# Shaping a minibinder to a MarR family regulator

The target is a MarR family transcriptional regulator from Micrococcales. Its binding site is largely helical, with a tryptophan and several acidic residues in one region and a basic stretch in another.

Target sequence: MSAENSQPRWLDDREKAVWLTLREFIWEFPAAMDRQLQRDSALSNVEYSVLAALSECEGARKRSGDLAADLGWDRSRLSHLVKRMESKGTVERAISDVDGRGQDIVLTDVGWDEIRAAAPGHVTFVRESIFDPLTPEEQDQLESMLTRVRARITADGLWGRHKASPEYPSGTAGNSDACSTPQGG

Starting binder, 63 residues: MEEYRKKYAKDLEQLAQEAVDNDFNPDELADLIYDWAEDNKLQSIIADYLYQTFLYIYRKKKQ

Structure prediction before any mutation:
């Protein structure tokens, strides 16, 4: 590509309107989830995401590095949060079952109580905020559009090095190594 | 987001300098910035953004 006079193809008015709407949602929705969870539970959105991810794993535990990758976080970001959650008793660290030298993050009984108490209100919030304003057809279209965009990001290697498997069968009873719902919702 | 970078620019500079002066490892870097973000009651999406800005400043100072 010519570097000196290279101008990007700037967004046109329609593309800009779409982008600004998406960007506002990306900023505003996590804050809204935090407010709902803090109103209805003792959890922040990121704490809920960790507990939800663990609750979906076999044995309610996961290697810390894999958990960080699934959530899209670096290891040190996760380590800080886990330290906080350990002090609250909702998770604990354990020697990995797999090799005995790595670290697993394990959901505790307190953590189970917290996620079970928080999940109904959080699911209701997500339904009311995202799904109720949309028709079933629009919900299908939204899934299709996000799937294509995510696939492009994954193909370009900008998604973390997590093996992208967009079709983890949600209804399949199975030991999935990927607990792939970082938002929990 | 430019607004948050501008608002907290001095704080991020000071935190990065503290990290350099004390030769923090990666976990200590994260602890420093996220503890600071919690003290300032920042939403986690904003804290994550400022974390990346902080790391950029820190790396420049270490050069």

At the outset, the binder's second helix lies along target Ser76, Arg77, His80, Lys83 and Arg84, while its third helix and N-terminus meet target Trp27. All structures and outcomes here are computed predictions, untested by experiment.

## Tyr49 to Phe

Binder Tyr49, in helix 3, only grazes target Trp27. Judged against the starting design, the swap to Phe confers greatly diminished predicted binding. The variant has no reliable placement on the target, and the faint original contact does not explain why the hydroxyl matters.

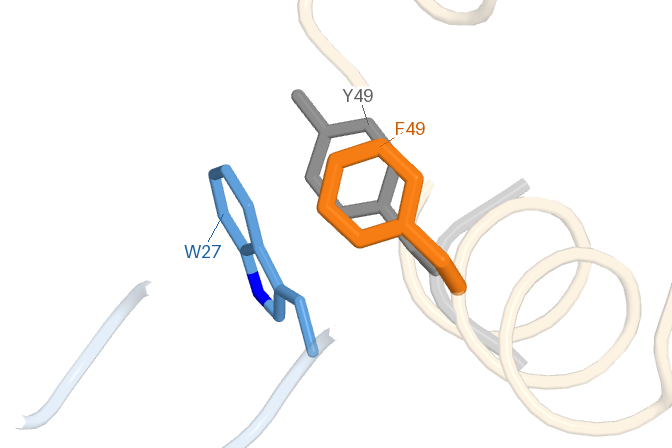
Tyr49 to Phe beside target Trp27, with the old side chain gray, the new one orange and target residues blue. Each close-up shows one of several predicted models, with close polar atoms joined by dashes; the description keeps to bonds found in a majority of the models.

## Ile45 to Leu

Binder Ile45, also in helix 3, rests against target Trp27. With Leu there, modelled binding moves downward from the start. No dependable complex emerges; Leu is similarly hydrophobic, so its different branching may fit less well.

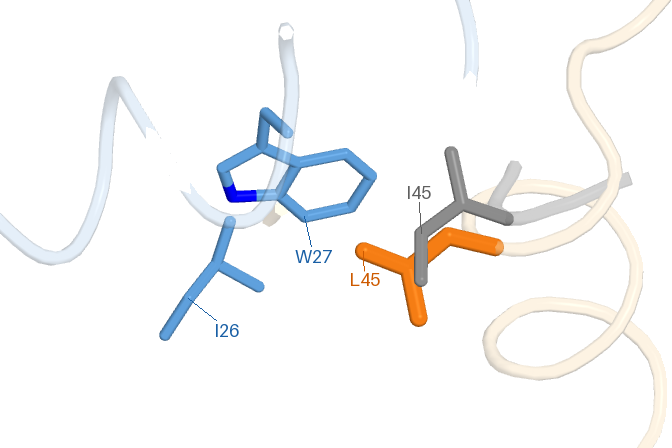
Ile45 to Leu, with target Ile26 and Trp27.

## Ile45 to Ser

The same Ile45, against target Trp27, now becomes a small, polar Ser. The predicted result is a large loss in affinity relative to the start. The binder finds no convincing position, perhaps because this sequence depends on the hydrophobic contact. The starting design stands.

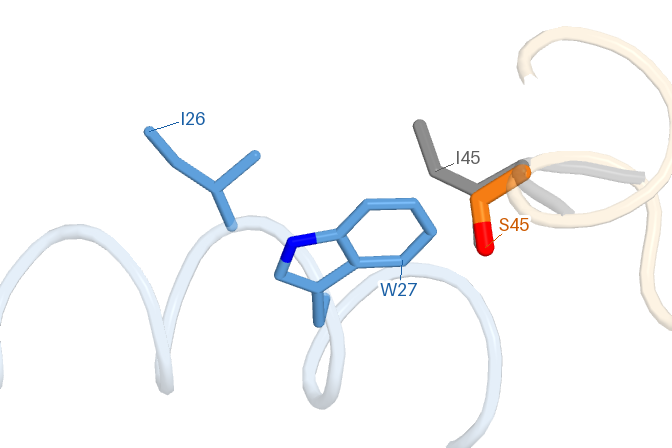
Ile45 to Ser, overlaid on the earlier pose, with target Ile26 and Trp27.

## Pro26 to Asp and Gln43 to Met

Binder Pro26, in helix 2, makes a backbone hydrogen bond with target Ser76, and loop residue Gln43 leans on target Ala31. Together, the swaps confer improved predicted binding, making this the best design so far.

Asp26 and Met43 preserve both contacts, and binder Tyr34 gains a hydrogen bond to target Arg77. Met may suit the nonpolar alanine better, and Asp the nearby basic stretch, but their contributions cannot be separated.

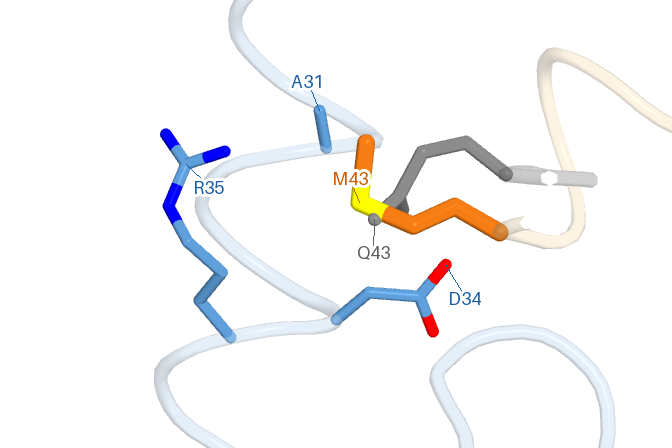
Gln43 to Met, with target Ala31, Asp34 and Arg35.

## Met1 to Val and Asp48 to Tyr

The binder's N-terminal Met1 lies against target Trp27, while Asp48 in helix 3 forms a salt bridge with target Arg77. Relative to the best design so far, computed binding moves sharply downward. No reliable pose remains. The lost charge pair, the shorter reach of Val, or both could be responsible.

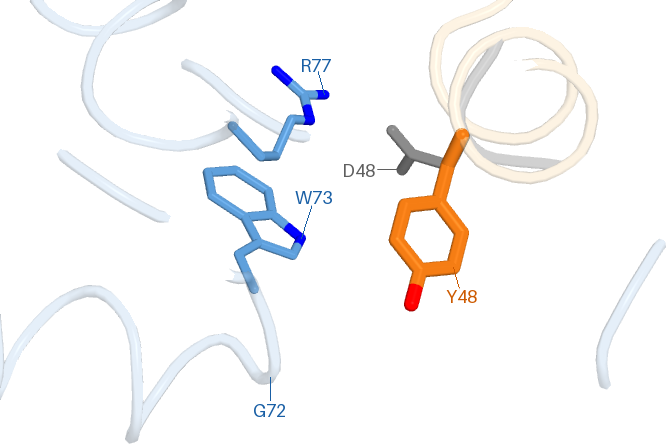
Asp48 to Tyr, overlaid on the earlier pose, with target Gly72, Trp73 and Arg77.

## Tyr34 to Phe, Ser44 to Asp and Tyr49 to Phe

Binder Tyr34, in helix 2, sits against target Arg77 and His80 and hydrogen bonds to the arginine. In helix 3, binder Ser44 touches target Val46, and Tyr49 now rests on target Trp27. The prediction is a gain in affinity, and all three swaps are carried forward.

Phe34 keeps the packing without the hydrogen bond, while Phe49 has no persistent contact. Asp44 retains Val46 and adds a hydrogen bond to target Ser44, despite approaching the like-charged target Asp34. That bond may help, although no variant isolates it. Phe49, costly alone, is tolerated in this company.

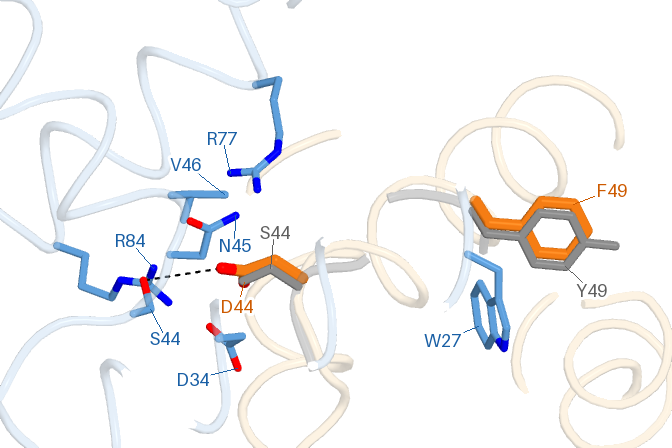
Ser44 to Asp and Tyr49 to Phe, with target residues including Trp27, Asp34, Ser44 and Val46.

## Met1 to Leu

Binder Met1, still against target Trp27, is swapped alone for Leu. Judged against the best design so far, this confers much weaker predicted binding. The binder loses its defined placement, suggesting that the long, flexible thioether fits the indole ring in a way branched Leu cannot.

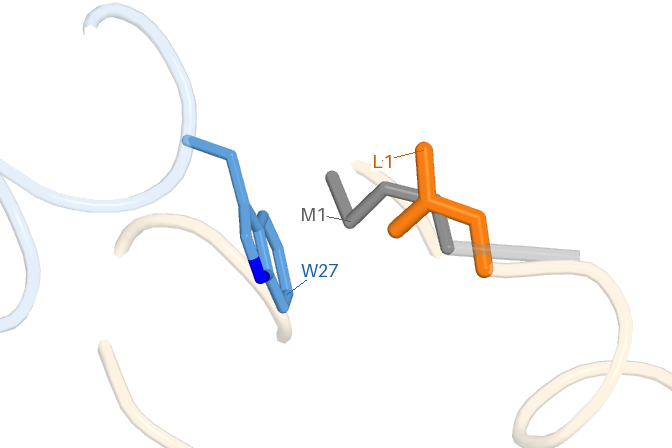
Met1 to Leu, overlaid on the earlier pose, with target Trp27.

## Asp26 to Lys and Glu38 to Leu

In binder helix 2, Asp26 now just brushes target Ser76, and Glu38 packs and pairs its charge with target Arg84. After both swaps, modelled binding falls steeply. Lys26 still brushes the serine, and Leu38 touches the arginine without a salt bridge. Removing two acids and adding a base probably suits this positive surface poorly.

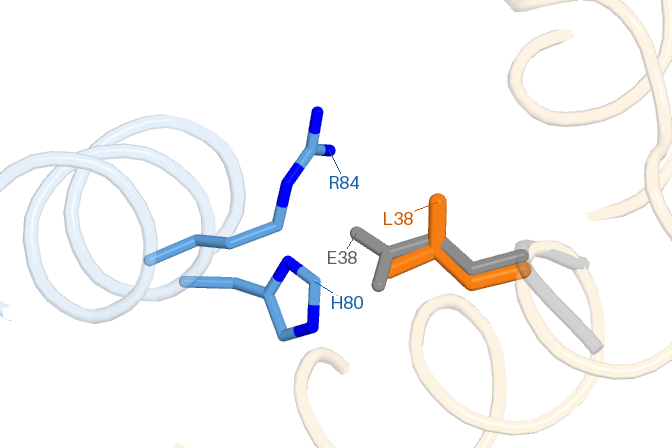
Glu38 to Leu, with target His80 and Arg84.

## Asp26 to Leu, Phe34 to Glu and Met43 to His

Binder Asp26 skims target Ser76, Phe34 lies against target Arg77 and His80, and Met43 meets target Ala31. A large loss in affinity is expected from these swaps. No trustworthy pose results. Losing the aromatic ring is one plausible cause, confounded by the other two changes.

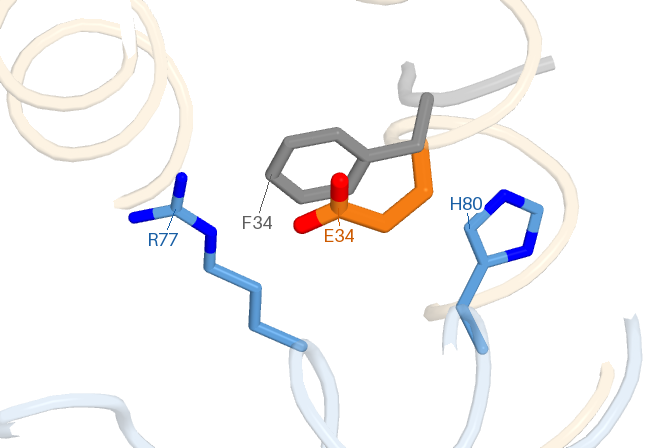
Phe34 to Glu, with target Arg77 and His80.

## Asp27 to Trp, Ala30 to Trp and Asp35 to His

Along binder helix 2, Asp27 forms a salt bridge with target Arg75 and a hydrogen bond with target Ser76. Ala30 sits against that serine, and Asp35 hydrogen bonds to target His80. The swaps confer severely diminished predicted binding. The complex becomes uncertain, possibly because two bulky rings crowd a close approach while polar partners disappear.

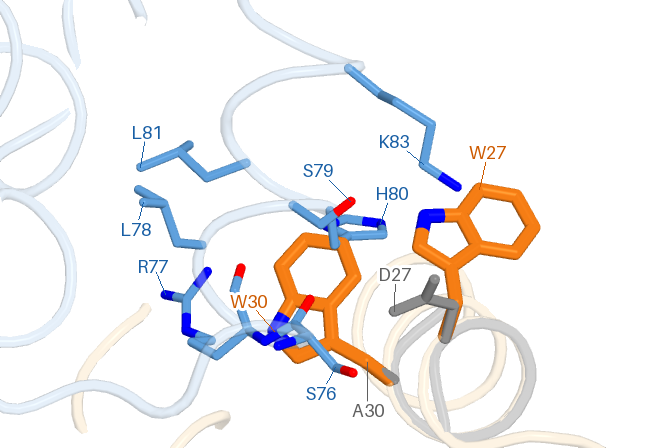
Asp27 to Trp and Ala30 to Trp, overlaid on the earlier pose, with target residues including Ser76, Arg77, His80 and Lys83.

## Ile45 to Ser, beside Met43 and Asp44

In the best design so far, binder Ile45 contacts target Trp27 and Pro30. With Ser in its place, modelled binding moves strongly upward, and the swap is kept.

Ser45 nestles against target Pro30 and Ala31 and makes hydrogen bonds, including through backbone, with target Asp34. Binder Met43 also reaches that aspartate, and binder Asp44 is no longer close to its charge. At the binder's N-terminus, Met1 gains a backbone hydrogen bond to target Glu28, and Glu2 meets target Trp27.

The same swap is heavily penalized in the starting design. The intervening changes presumably hold the binder where a small hydroxyl side chain can reach the acid.

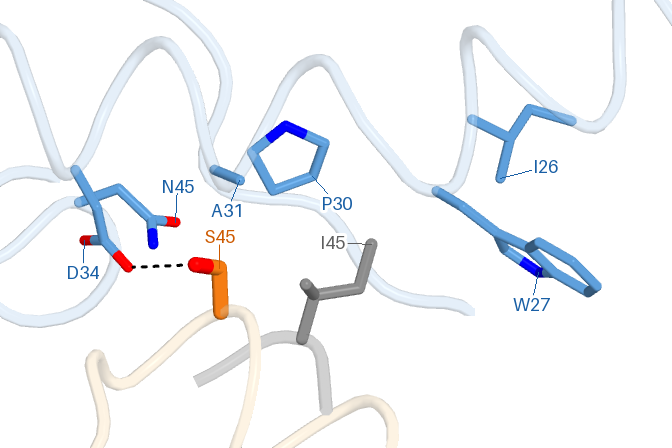
Ile45 to Ser, with target residues including Trp27, Pro30, Ala31 and Asp34.

## Phe34 to Asp and Phe49 to Thr

Binder Phe34 rests on target Arg77 and His80, and Phe49 now contacts target Trp27. The prediction for replacing both is a large loss in affinity. No settled pose is found. As with the Glu variant, an acid at binder position 34 may be a poor substitute for a ring, though neither is tested alone.

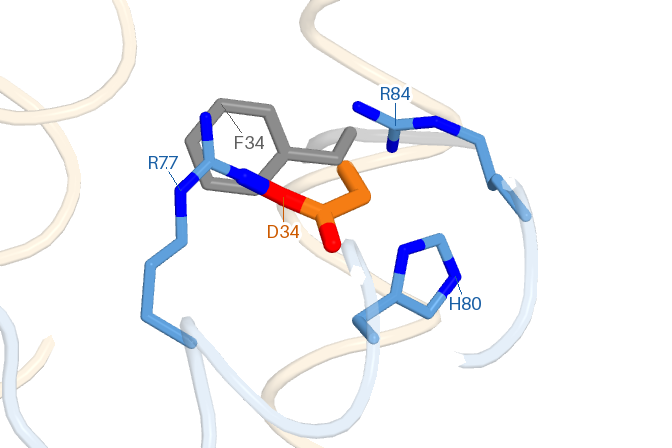
Phe34 to Asp, with target Arg77, His80 and Arg84.

## Asp27 to Glu, Phe34 to Tyr and Tyr51 to Phe

Binder Asp27 hydrogen bonds to target Ser76, Phe34 meets target Arg77 and His80, and Tyr51 in helix 3 both touches and hydrogen bonds to target Asp74. Against the best design so far, these swaps confer diminished predicted binding.

Tyr34 preserves the ring packing, but Glu27 scarcely reaches the serine, Phe51 has no lasting contact, and binder Glu2 leaves target Trp27. The lost hydrogen bonds are the likeliest cost.

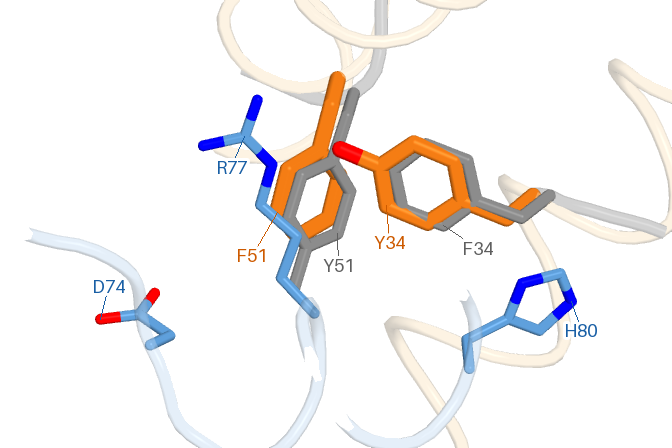
Phe34 to Tyr and Tyr51 to Phe, with target Asp74, Arg77 and His80.

## Phe34 to Tyr, Met43 to Glu and Asp44 to His

Binder Phe34 adjoins target Arg77 and His80, while Met43 spans target Ala31, Asp34, Arg35 and Gln38. Binder Asp44 hydrogen bonds to target Asp34 and Ser44, touches Val46 and pairs with Arg84, though it lies near the target's acidic Glu47. After the swaps, computed binding drops far below the best design so far.

The variant cannot be placed reliably. Glu43 may be repelled by target Asp34, and His44 would give up the salt bridge.

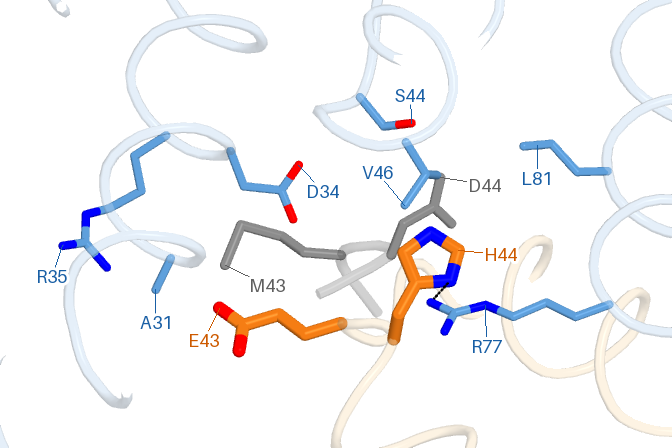
Asp44 to His and Met43 to Glu, with target residues including Ala31, Asp34, Arg35, Ser44 and Val46.

## Met1 to Ile, Glu38 to Arg and Phe49 to Val

Binder Met1 and Phe49 both contact target Trp27, Met1 also bonds to target Glu28, and Glu38 pairs with target Arg84. The expected result is a large loss in affinity.

Ile1 still touches the tryptophan but loses the hydrogen bond, and Arg38 and Val49 find no steady partners. Binder Glu2 leaves the tryptophan, and Asp44 loses its backbone bond to target Asp34 while moving clear of target Glu47. Repulsion between arginines and thinner packing probably both contribute.

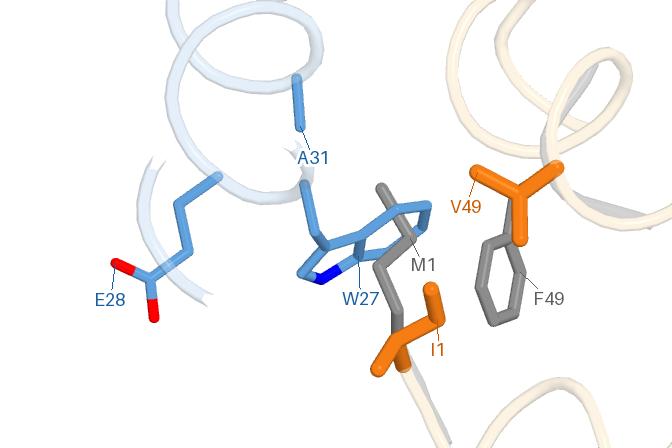
Met1 to Ile and Phe49 to Val, with target Trp27, Glu28 and Ala31.

## Ala30 to Gly and Phe49 to Leu

Binder Ala30 sits against target Ser76, and Phe49 against target Trp27. Judged against the best design so far, the swaps confer greatly reduced predicted binding.

Gly30 only grazes target Ser76 and His80, and Leu49 hardly meets the tryptophan. Binder Tyr51 gains a hydrogen bond to the serine, but Asp27 loses one, and Met1 loses its bond to target Glu28. The smaller side chains likely loosen the fit, and glycine may also destabilize helix 2.

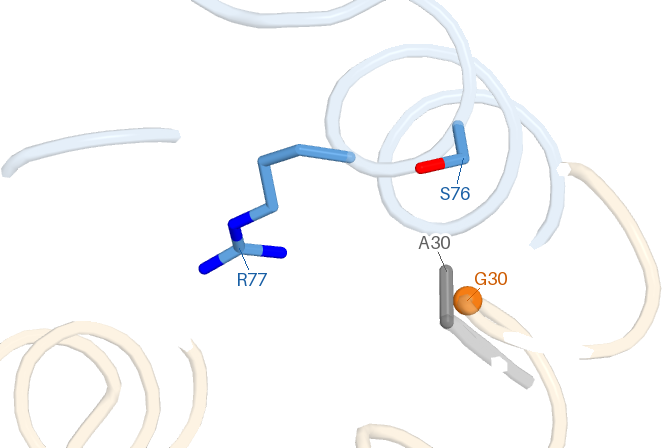
Ala30 to Gly, with target Ser76 and Arg77.

## The resulting design

The best design overall carries Asp26, Phe34, Met43, Asp44, Ser45 and Phe49. Its interface is confidently modelled, and its predicted binding is far better than at the start.

Final sequence: MEEYRKKYAKDLEQLAQEAVDNDFNDDELADLIFDWAEDNKLMDSIADFLYQTFLYIYRKKKQ

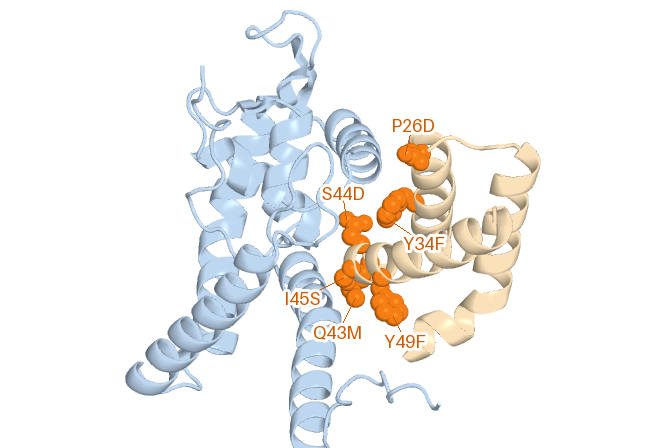
The final complex, with the target pale blue, the binder pale orange and side chains that differ from the start as orange spheres.

## What this target wants

Along the target's basic stretch, the predictions favor acids: binder Asp31 for Lys83, Asp35 for His80, Glu38 and Asp44 for Arg84, and Asp48 for Arg77. Among these they favor an aromatic ring at binder position 34. Target Ser76 is best met by compact Asp27 and Ala30, and target Asp74 by the hydroxyl of Tyr51.

Around target Trp27, the favored partners are Met1 and Phe49, with Met43 lying farther along the target helix. Ser45 suits target Asp34, but its predicted benefit appears only with the earlier swaps in place.

The predictions disfavor branched replacements for binder Met1. On the less direct evidence of combined swaps, they also disfavor removing the acids that face arginines, placing acids at binder positions 34 or 43, adding bulk at 27 and 30, and shrinking the side chains at 30 and 49.